Designing a minibinder for a Lactobacillus plantarum aminohydrolase

This site on the aminohydrolase of Lactobacillus plantarum JDM1 mixes oily side chains with charged groups and exposed backbone. A binder has to cover the nonpolar surface while giving any polar group it buries a substitute for water. Every outcome and contact below reflects a computed view of the interface, not a laboratory measurement.

Target sequence: MNDQELTTWMTAIRHRLHQQPELALHEIHTTALIKQTLTQLGIRILPYSGETGVVAEIGHGEPTIALRTDIDALPLQEKSGLAYASKVNGRMHACGHDFHTAALLGGARLLKAHEADLTGTVRLIFQPGEVVPS

Starting binder, 86 residues: MTREEERKKFKKRVKIVIKIMKRLKKAATKLLKDDDDDDGDDAREFFEMMFMGLLLKIVIENFDENDEENEEDFAEMAEELKEKFE

Predicted starting complex, target first:
């Protein structure tokens, strides 16, 4: 896969996430997209008790290094006029978690392609947002 | 496996990590050009710092820091990563 193909692929993911932003602990479609993408790459998904969020791994053995991103959006109305702007009134990826998620998936794709030449385990954590009680 | 074979495999892994990070940075930079939001630059900087630090840790934890030649390779690798992410 060349750099243009990688960029196109990551851009499509980011735009899909940006158009359907989901709030903390309600990231159902975001989670589904991440799982589908990882499965298509042949990356193993680990058991995880939460309703949203994904944990996956590339490689084998020690050490284990975690790469983590948040996946939640914010309750803000997008006014950007972008072609890929949010299609959900009052919700927007204003903190760039759509970009972070697309970038981590891009990194995962490249790491998986070199899995045989690397040692250790990379744990991928796509973390749901947190609701703070008070 | 001999010390020289281990050193060759380590150098190969370093080159692979650098290649991965360079390709990802180029793609991520292009993603951010479509963003008119000021937060785009902050997101890019956060991603670059996070990813660079974590990938470098993976490479270094297989590194024998008491080996004199590994110290030279580590310095070279750090300089290349710094250049790629400036």
């Amino acid at each position: 896969m060349n750099d243009q193909e990688l960029t196109t692929w990551m851009t499509a993911i980011r735009h899909r996430l940006h158009q359907q932003p989901e709030l903390a602990l309600h990231e159902i479609h975001t989670t589904a997209l991440i799982k589908q993408t990882l499965t298509q790459l042949g990356i193993r998904i680990l058991p995880y008790s939460g309703e949203t969020g994904v944990v996956a791994e590339i490689g084998h053995g020690e050490p284990t290094i975690a790469l983590r991103t948040d996946i939640d959006a914010l309750p803000l109305q997008e006014k950007s006029g972008l072609a890929y702007a949010s299609k959900v009134n009052g919700r927007m990826h204003a903190c760039g978690h759509d970009f972070h998620t697309a970038a981590l998936l891009g990194g995962a794709r490249l790491l998986k392609a070199h899995e045989a030449d690397l040692t250790g385990t990379v744990r991928l954590i796509f973390q749901p947002g947190e609701v703070v009680p008070s | 496996m001999t010390r020289e074979e281990e050193r060759k495999k380590f150098k190969k892994r370093v080159k692979i990590v650098i290649k991965i990070m360079k390709r990802l940075k180029k793609a991520a930079t292009k993603l951010l050009k479509d963003d008119d939001d000021d937060d785009g630059d902050d997101a890019r900087e956060f991603f670059e710092m996070m990813f660079m630090g974590l990938l470098l840790k993976i490479v270094i934890e297989n590194f024998d820091e008491n080996d004199e030649e590994n110290e030279e390779d580590f310095a070279e690798m750090a300089e290349e990563l710094k250049e790629k992410f400036e």

At the start, the binder's first helix lies across target helices that include M10, F99 and L110, while its second helix reaches target P63, I65, F99 and H100. Each round mutates the working design, meaning the best binder so far, and only an improvement replaces it.

1. Is L31Y predicted to be beneficial, detrimental or neutral? Detrimental, by a wide margin. Binder L31, in the first helix, rests against target T11, R14 and F99. With tyrosine there, the binder has no reliable placement, which suggests that a larger, rigid ring with a polar tip suits this spot less well than leucine.

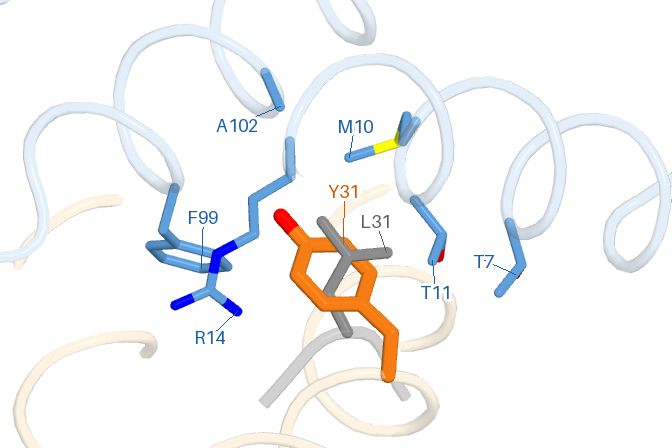
L31Y near target T11, R14 and F99, with the old side chain in gray, the new one in orange and target residues in blue. Each close-up shows one of several predicted models, with close polar atoms joined by dashes; a bond that most other predictions lack is treated as absent in the text.

2. How does the variant with M21F, L55G and L56V compare with the working design in predicted affinity? It falls far short. Binder M21 in the first helix and L55 and L56 in the second have no lasting target contacts, yet the complex becomes uncertain. Glycine and valine favor helices less than leucine does, so the fold may suffer, though no single mutation can be blamed.

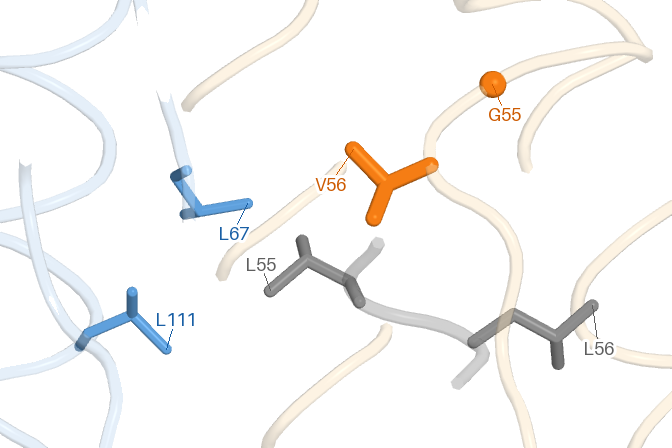
L55G and L56V with target L67 and L111, the variant overlaid on the earlier design's pose.

3. Does L54P give the target a stronger partner? No, an equivalent one in the prediction, so it is not kept. Binder L54, in the second helix, has no consistent partner at this stage. Proline touches target L67 while binder A43 loses target F99, and the gain and loss may cancel.

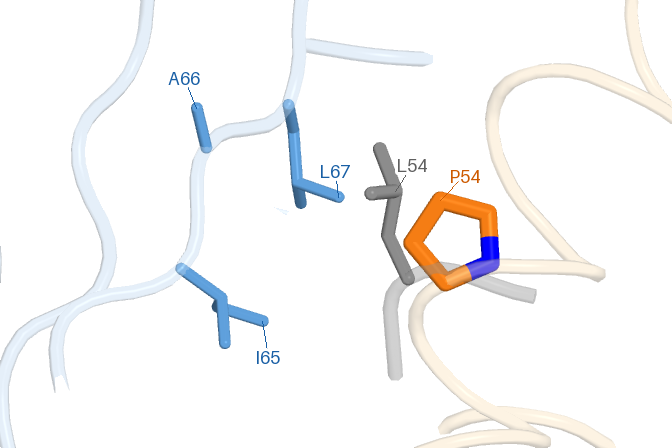
L54P beside target I65, A66 and L67.

4. Does F51N impair predicted binding? Yes, it does. Neither side chain at this second-helix position stays in touch with the target, so the contacts offer no explanation. Trading an aromatic ring for a small polar amide may loosen the binder's own packing.

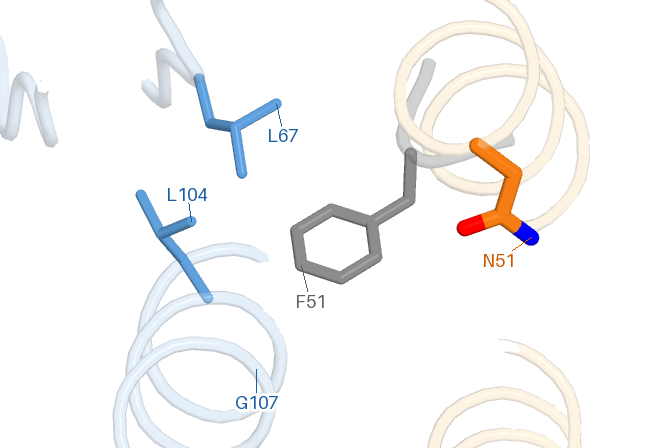
F51N with target L67, L104 and G107.

5. Would the L31A variant be a stronger or a weaker candidate? Weaker, the prediction suggests. Alanine makes a backbone hydrogen bond to target R14 but gives up leucine's packing against target T11, R14 and F99. Binder R13 and A27 also lose target L118 and M10, respectively. Read alongside round 1, this points to a preference for a medium-sized nonpolar side chain.

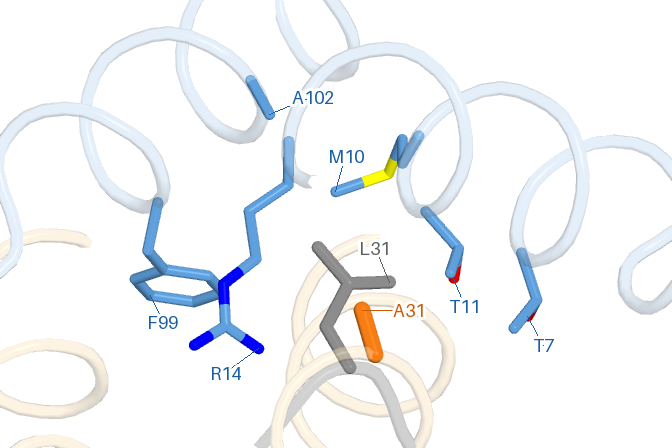
L31A among target M10, T11, R14 and F99.

6. Would A27Y count as an affinity-maturing change? No, it sharply erodes predicted affinity. Binder A27 tucks its methyl group against target L6, T7 and M10, and the tyrosine variant finds no convincing fit. The helices probably approach too closely here to admit a ring.

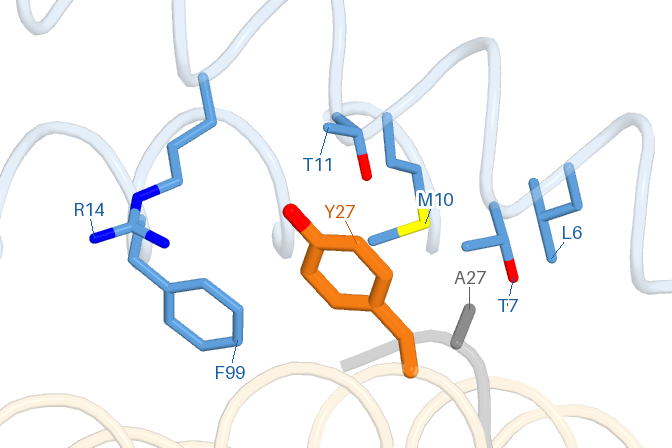
A27Y facing target L6, T7 and M10.

7. Taken together, are I20A, L24I and F51L expected to help, harm or make no difference? They do severe harm to modelled binding. In the first helix, binder I20 covers target L110, L111 and H114, and binder L24 meets target M10, G106 and G107. Binder F51 has no regular partner. The variant cannot be placed with confidence. Lost nonpolar surface at position 20 is a plausible cause, but the mutations are not tested separately.

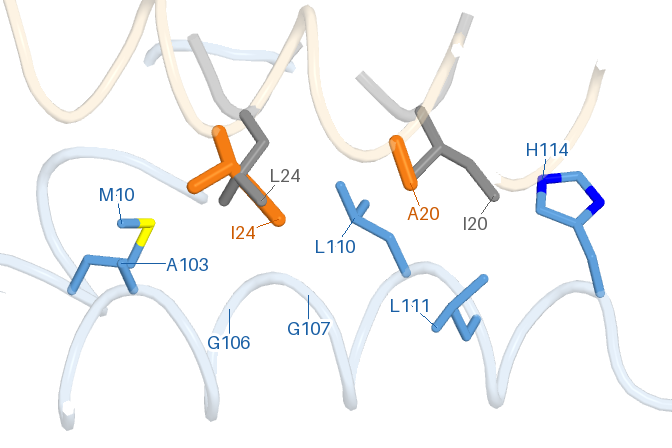
I20A and L24I with target M10, G107, L110, L111 and H114.

8. How does R23N measure up to the working design? Its predicted affinity is much lower. Binder R23 forms a salt bridge with target D3, hydrogen bonds to the backbone of target M1 and leans on target L110. Short, uncharged asparagine is unlikely to do all this, which may be why no dependable complex emerges.

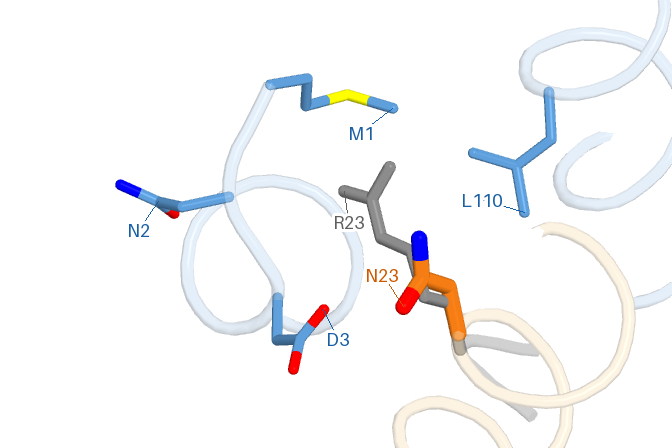
R23N near target M1, D3 and L110.

9. Is I16K predicted to make a stronger partner for the target? No, a far weaker one. Binder I16 lies against target H114, D117 and L118, and with lysine the docking becomes uncertain. Although the nearby aspartate could pair with a positive charge, isoleucine's compact nonpolar packing appears to be worth more.

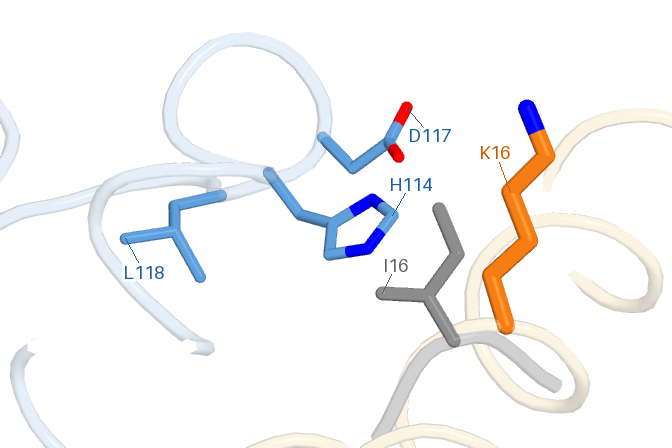
I16K beside target H114, D117 and L118.

10. Do I16A, I20Q and F47V impair binding? Yes, modelled binding is badly impaired. The binder's I16 and I20 together cover target L110, L111, H114, D117 and L118, whereas its F47, in the second helix, has no firm contact. The variant settles into no clear position. Shrinking one isoleucine and making the other polar plausibly spoils this patch, although F47V may contribute.

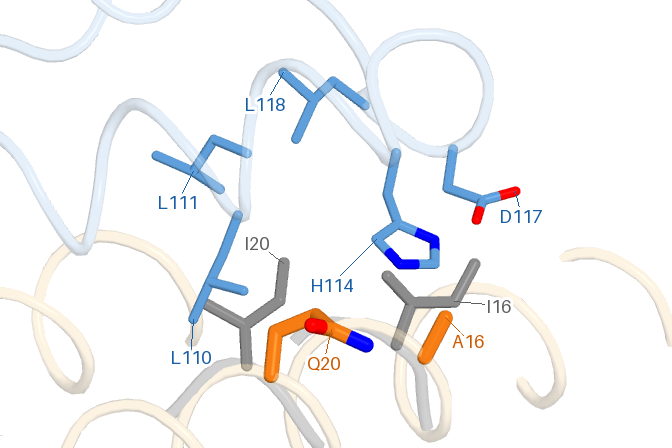
I16A and I20Q with target L110, L111, H114, D117 and L118.

11. Would R13N, L24V and D36G make a stronger or a weaker candidate? Stronger, by prediction, and this becomes the working design. The binder shifts on the target. Where R13 lay against target L118 and T119, N13 meets T119 and G120 and hydrogen bonds with the T119 backbone, a good use of a short amide. Binder V24 retains target G106 and G107 and exchanges M10 for L110. In the binder's loop, D36G gives up only a glancing contact with target L82. Elsewhere, binder K9 gains hydrogen bonds to target E62 and T119, while losses include binder K12's salt bridge to target D117. The new hydrogen bonds may explain the gain, but the credit belongs to the set.

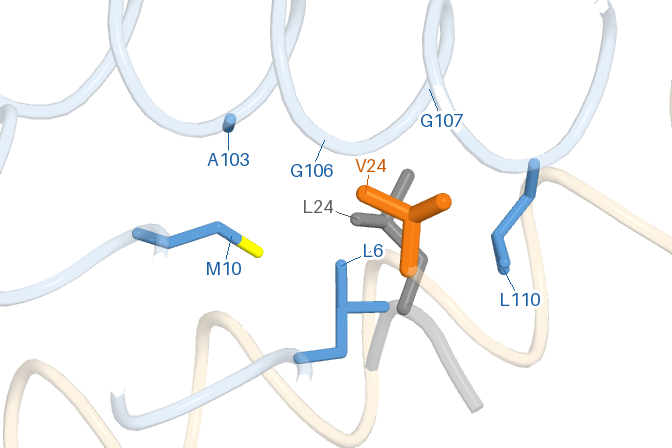
L24V among target M10, G106, G107 and L110.

12. Do K9R, R23K and L31I mature affinity? No, they erode it in the prediction. Binder R9 keeps lysine's partners and adds a bond to the target T119 backbone. However, binder K23 loses arginine's links to target M1 and D3, and binder I31 no longer reaches target R14. These losses may outweigh the gain, suggesting that preserving charge or oiliness does not preserve fit.

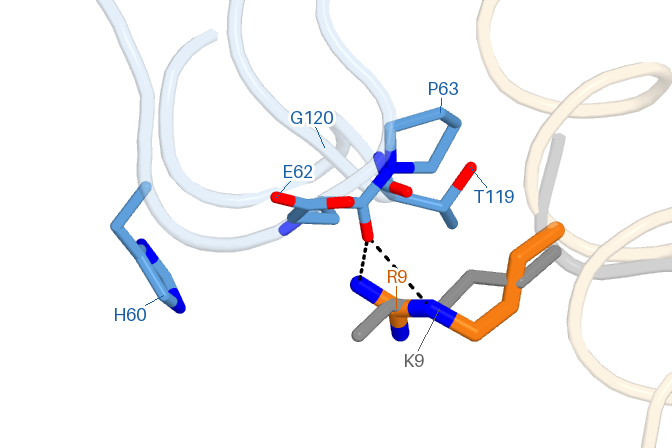
K9R near target E62, P63 and T119.

13. Is K9L beneficial, detrimental or neutral for predicted binding? Neutral, so K9 stays. Leucine drops the hydrogen bond to the backbone of target E62 but still packs against target T119 and bonds to it through its own backbone. The E62 bond therefore seems dispensable.

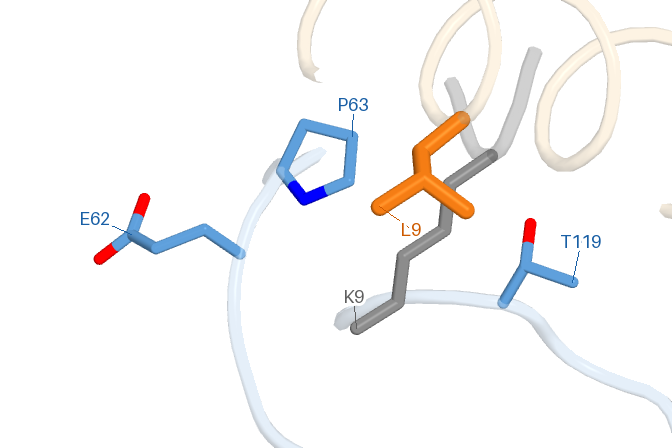
K9L beside target E62, P63 and T119.

14. Where does a variant with F10Q, M21I and K30Y stand against the working design? Far below it in computed affinity. In the shifted first helix, F10 touches target P63, M21 touches target L67 and G107, and K30 touches target T7. The variant yields no trustworthy arrangement, so the lost ring, the new branching and the added bulk all remain possible causes.

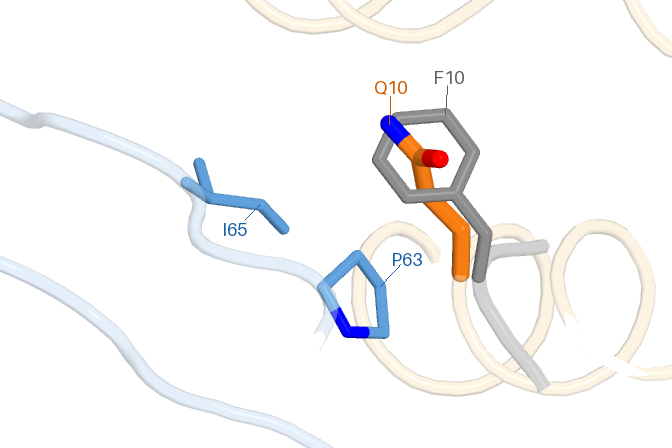
F10Q next to target P63 and I65.

15. Does V59E offer the target a stronger partner? Yes, it is predicted to, and it joins the working design. Neither valine nor glutamate at this second-helix position holds a target contact. The gains lie further along the helix, where binder D42 now touches target F99 and hydrogen bonds to H100, and binder F47 meets target A103. The effect seems indirect, perhaps through how the helix sits.

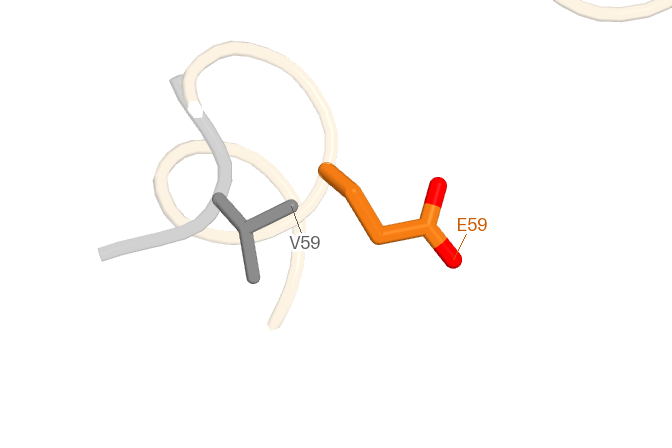
V59E, with no target residue near enough to be drawn.

16. Is binding impaired by L31Y, L32A and D42S? Yes, heavily, according to the prediction. Binder Y31 keeps leucine's partners and adds a hydrogen bond to the target F99 backbone. Binder A32 and S42 still touch F99, but the bond from position 42 to target H100 disappears, and binder V24 moves from target G107 and L110 to M10 and A103. Given round 1, tyrosine is a likely contributor despite its extra bond.

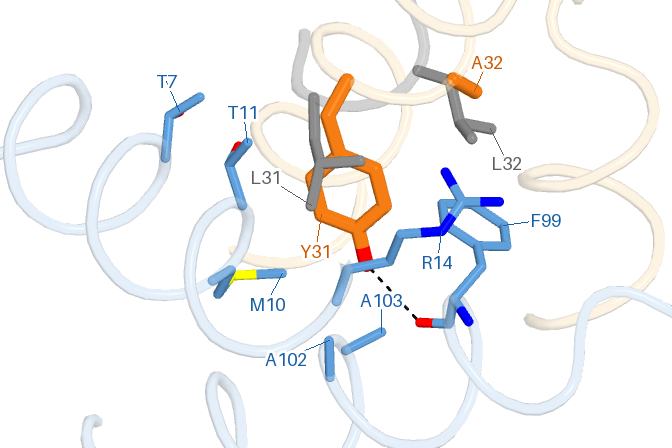
L31Y and L32A with target M10, T11, R14 and F99.

17. Does L54R make a stronger or a weaker candidate? Weaker, as modelled. Binder L54 by now rests on target I65. Arginine loses that contact, and binder D42 lets go of target F99 and H100, although binder M21 gains target L67. A long charged side chain probably suits this nonpolar strand poorly, whereas uncharged proline is tolerated in the earlier pose.

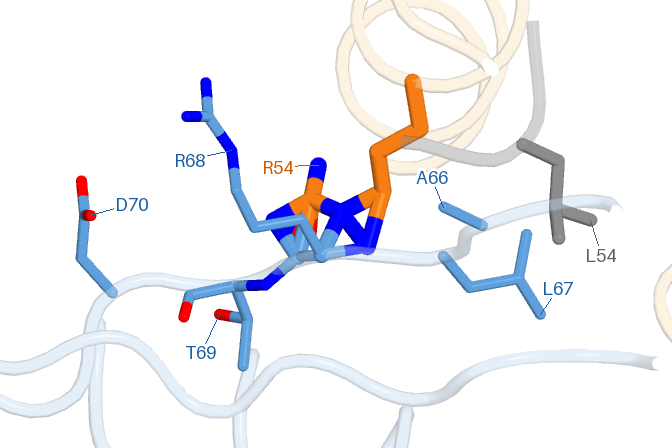
L54R near target A66, L67 and R68, with the old binder overlaid on the new pose.

18. Would I20E, A28L and L54M be considered affinity-maturing? No, expected affinity falls steeply. Binder E20 loses target H114 and sets a carboxylate against target L110 and L111. Binder L28 keeps target F99 and adds M10 and A103, while binder M54 leaves target I65 and only grazes R68. Burying a charge among leucines may be costly, but any of these mutations could contribute.

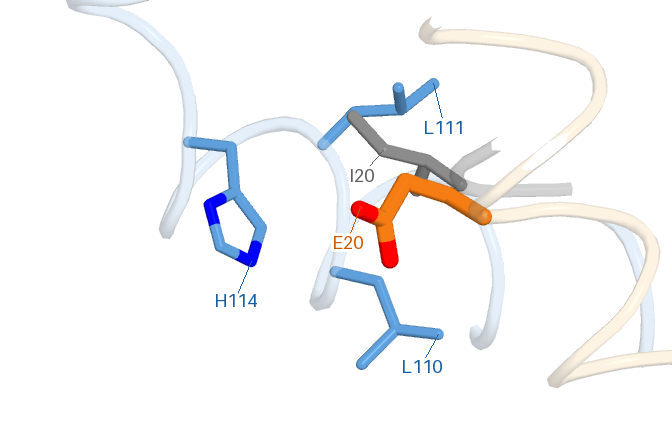
I20E facing target L110, L111 and H114.

19. Are K12Q, D42N and L54Y together favorable, unfavorable or neutral? Unfavorable for predicted binding. Binder Q12 only brushes target T119, where lysine packs against it. Binder N42 loses target F99 and H100, and binder Y54 meets target A66 in place of I65. A looser hold by the second helix would fit both this result and round 17, though no mutation is isolated here.

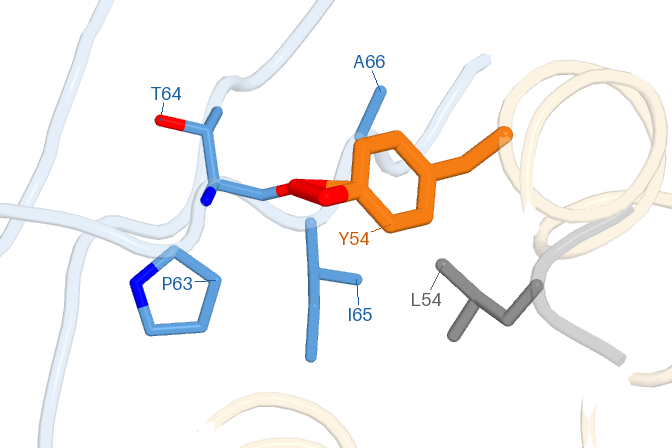
L54Y near target I65 and A66, with the old binder overlaid on the new pose.

The best design overall comes from round 15 and carries R13N, L24V, D36G and V59E. It is predicted to bind far better than the starting design, and its interface is modelled with confidence.

Final binder: MTREEERKKFKKNVKIVIKIMKRVKKAATKLLKDDGDDDGDDAREFFEMMFMGLLLKIEIENFDENDEENEEDFAEMAEELKEKFE

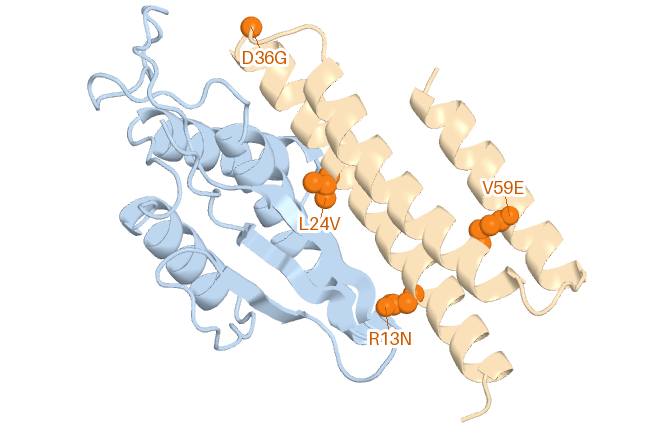
The final complex, with the target in pale blue, the binder in pale orange and side chains that differ from the start as orange spheres.

The predictions favor a first helix with a closely fitted nonpolar face. Binder I16 and I20 cover the target patch around L110, L111 and L118, with binder M21 and V24 over target G107. Binder position 27 does best small, and leucine is the best residue tried at 31, against target M10, T11, R14 and F99. Polar contacts flank this face: binder R23 reaches target M1 and D3, and binder N13, which arrives together with V24 and G36, bonds to the target T119 backbone.

On the second helix, the favored design places binder D42 at target F99 and H100, binder F47 at target A103 and binder L54 at target I65. Binder F51 and E59 matter without steady target contacts, while position 9 accepts lysine or leucine. The predictions argue against tyrosine at binder positions 27 or 31, alanine at 31, asparagine at 23 or 51, and positive charge at 16 or 54. Less certainly, since the evidence comes from combined mutations, they also discourage a small or polar side chain at 20.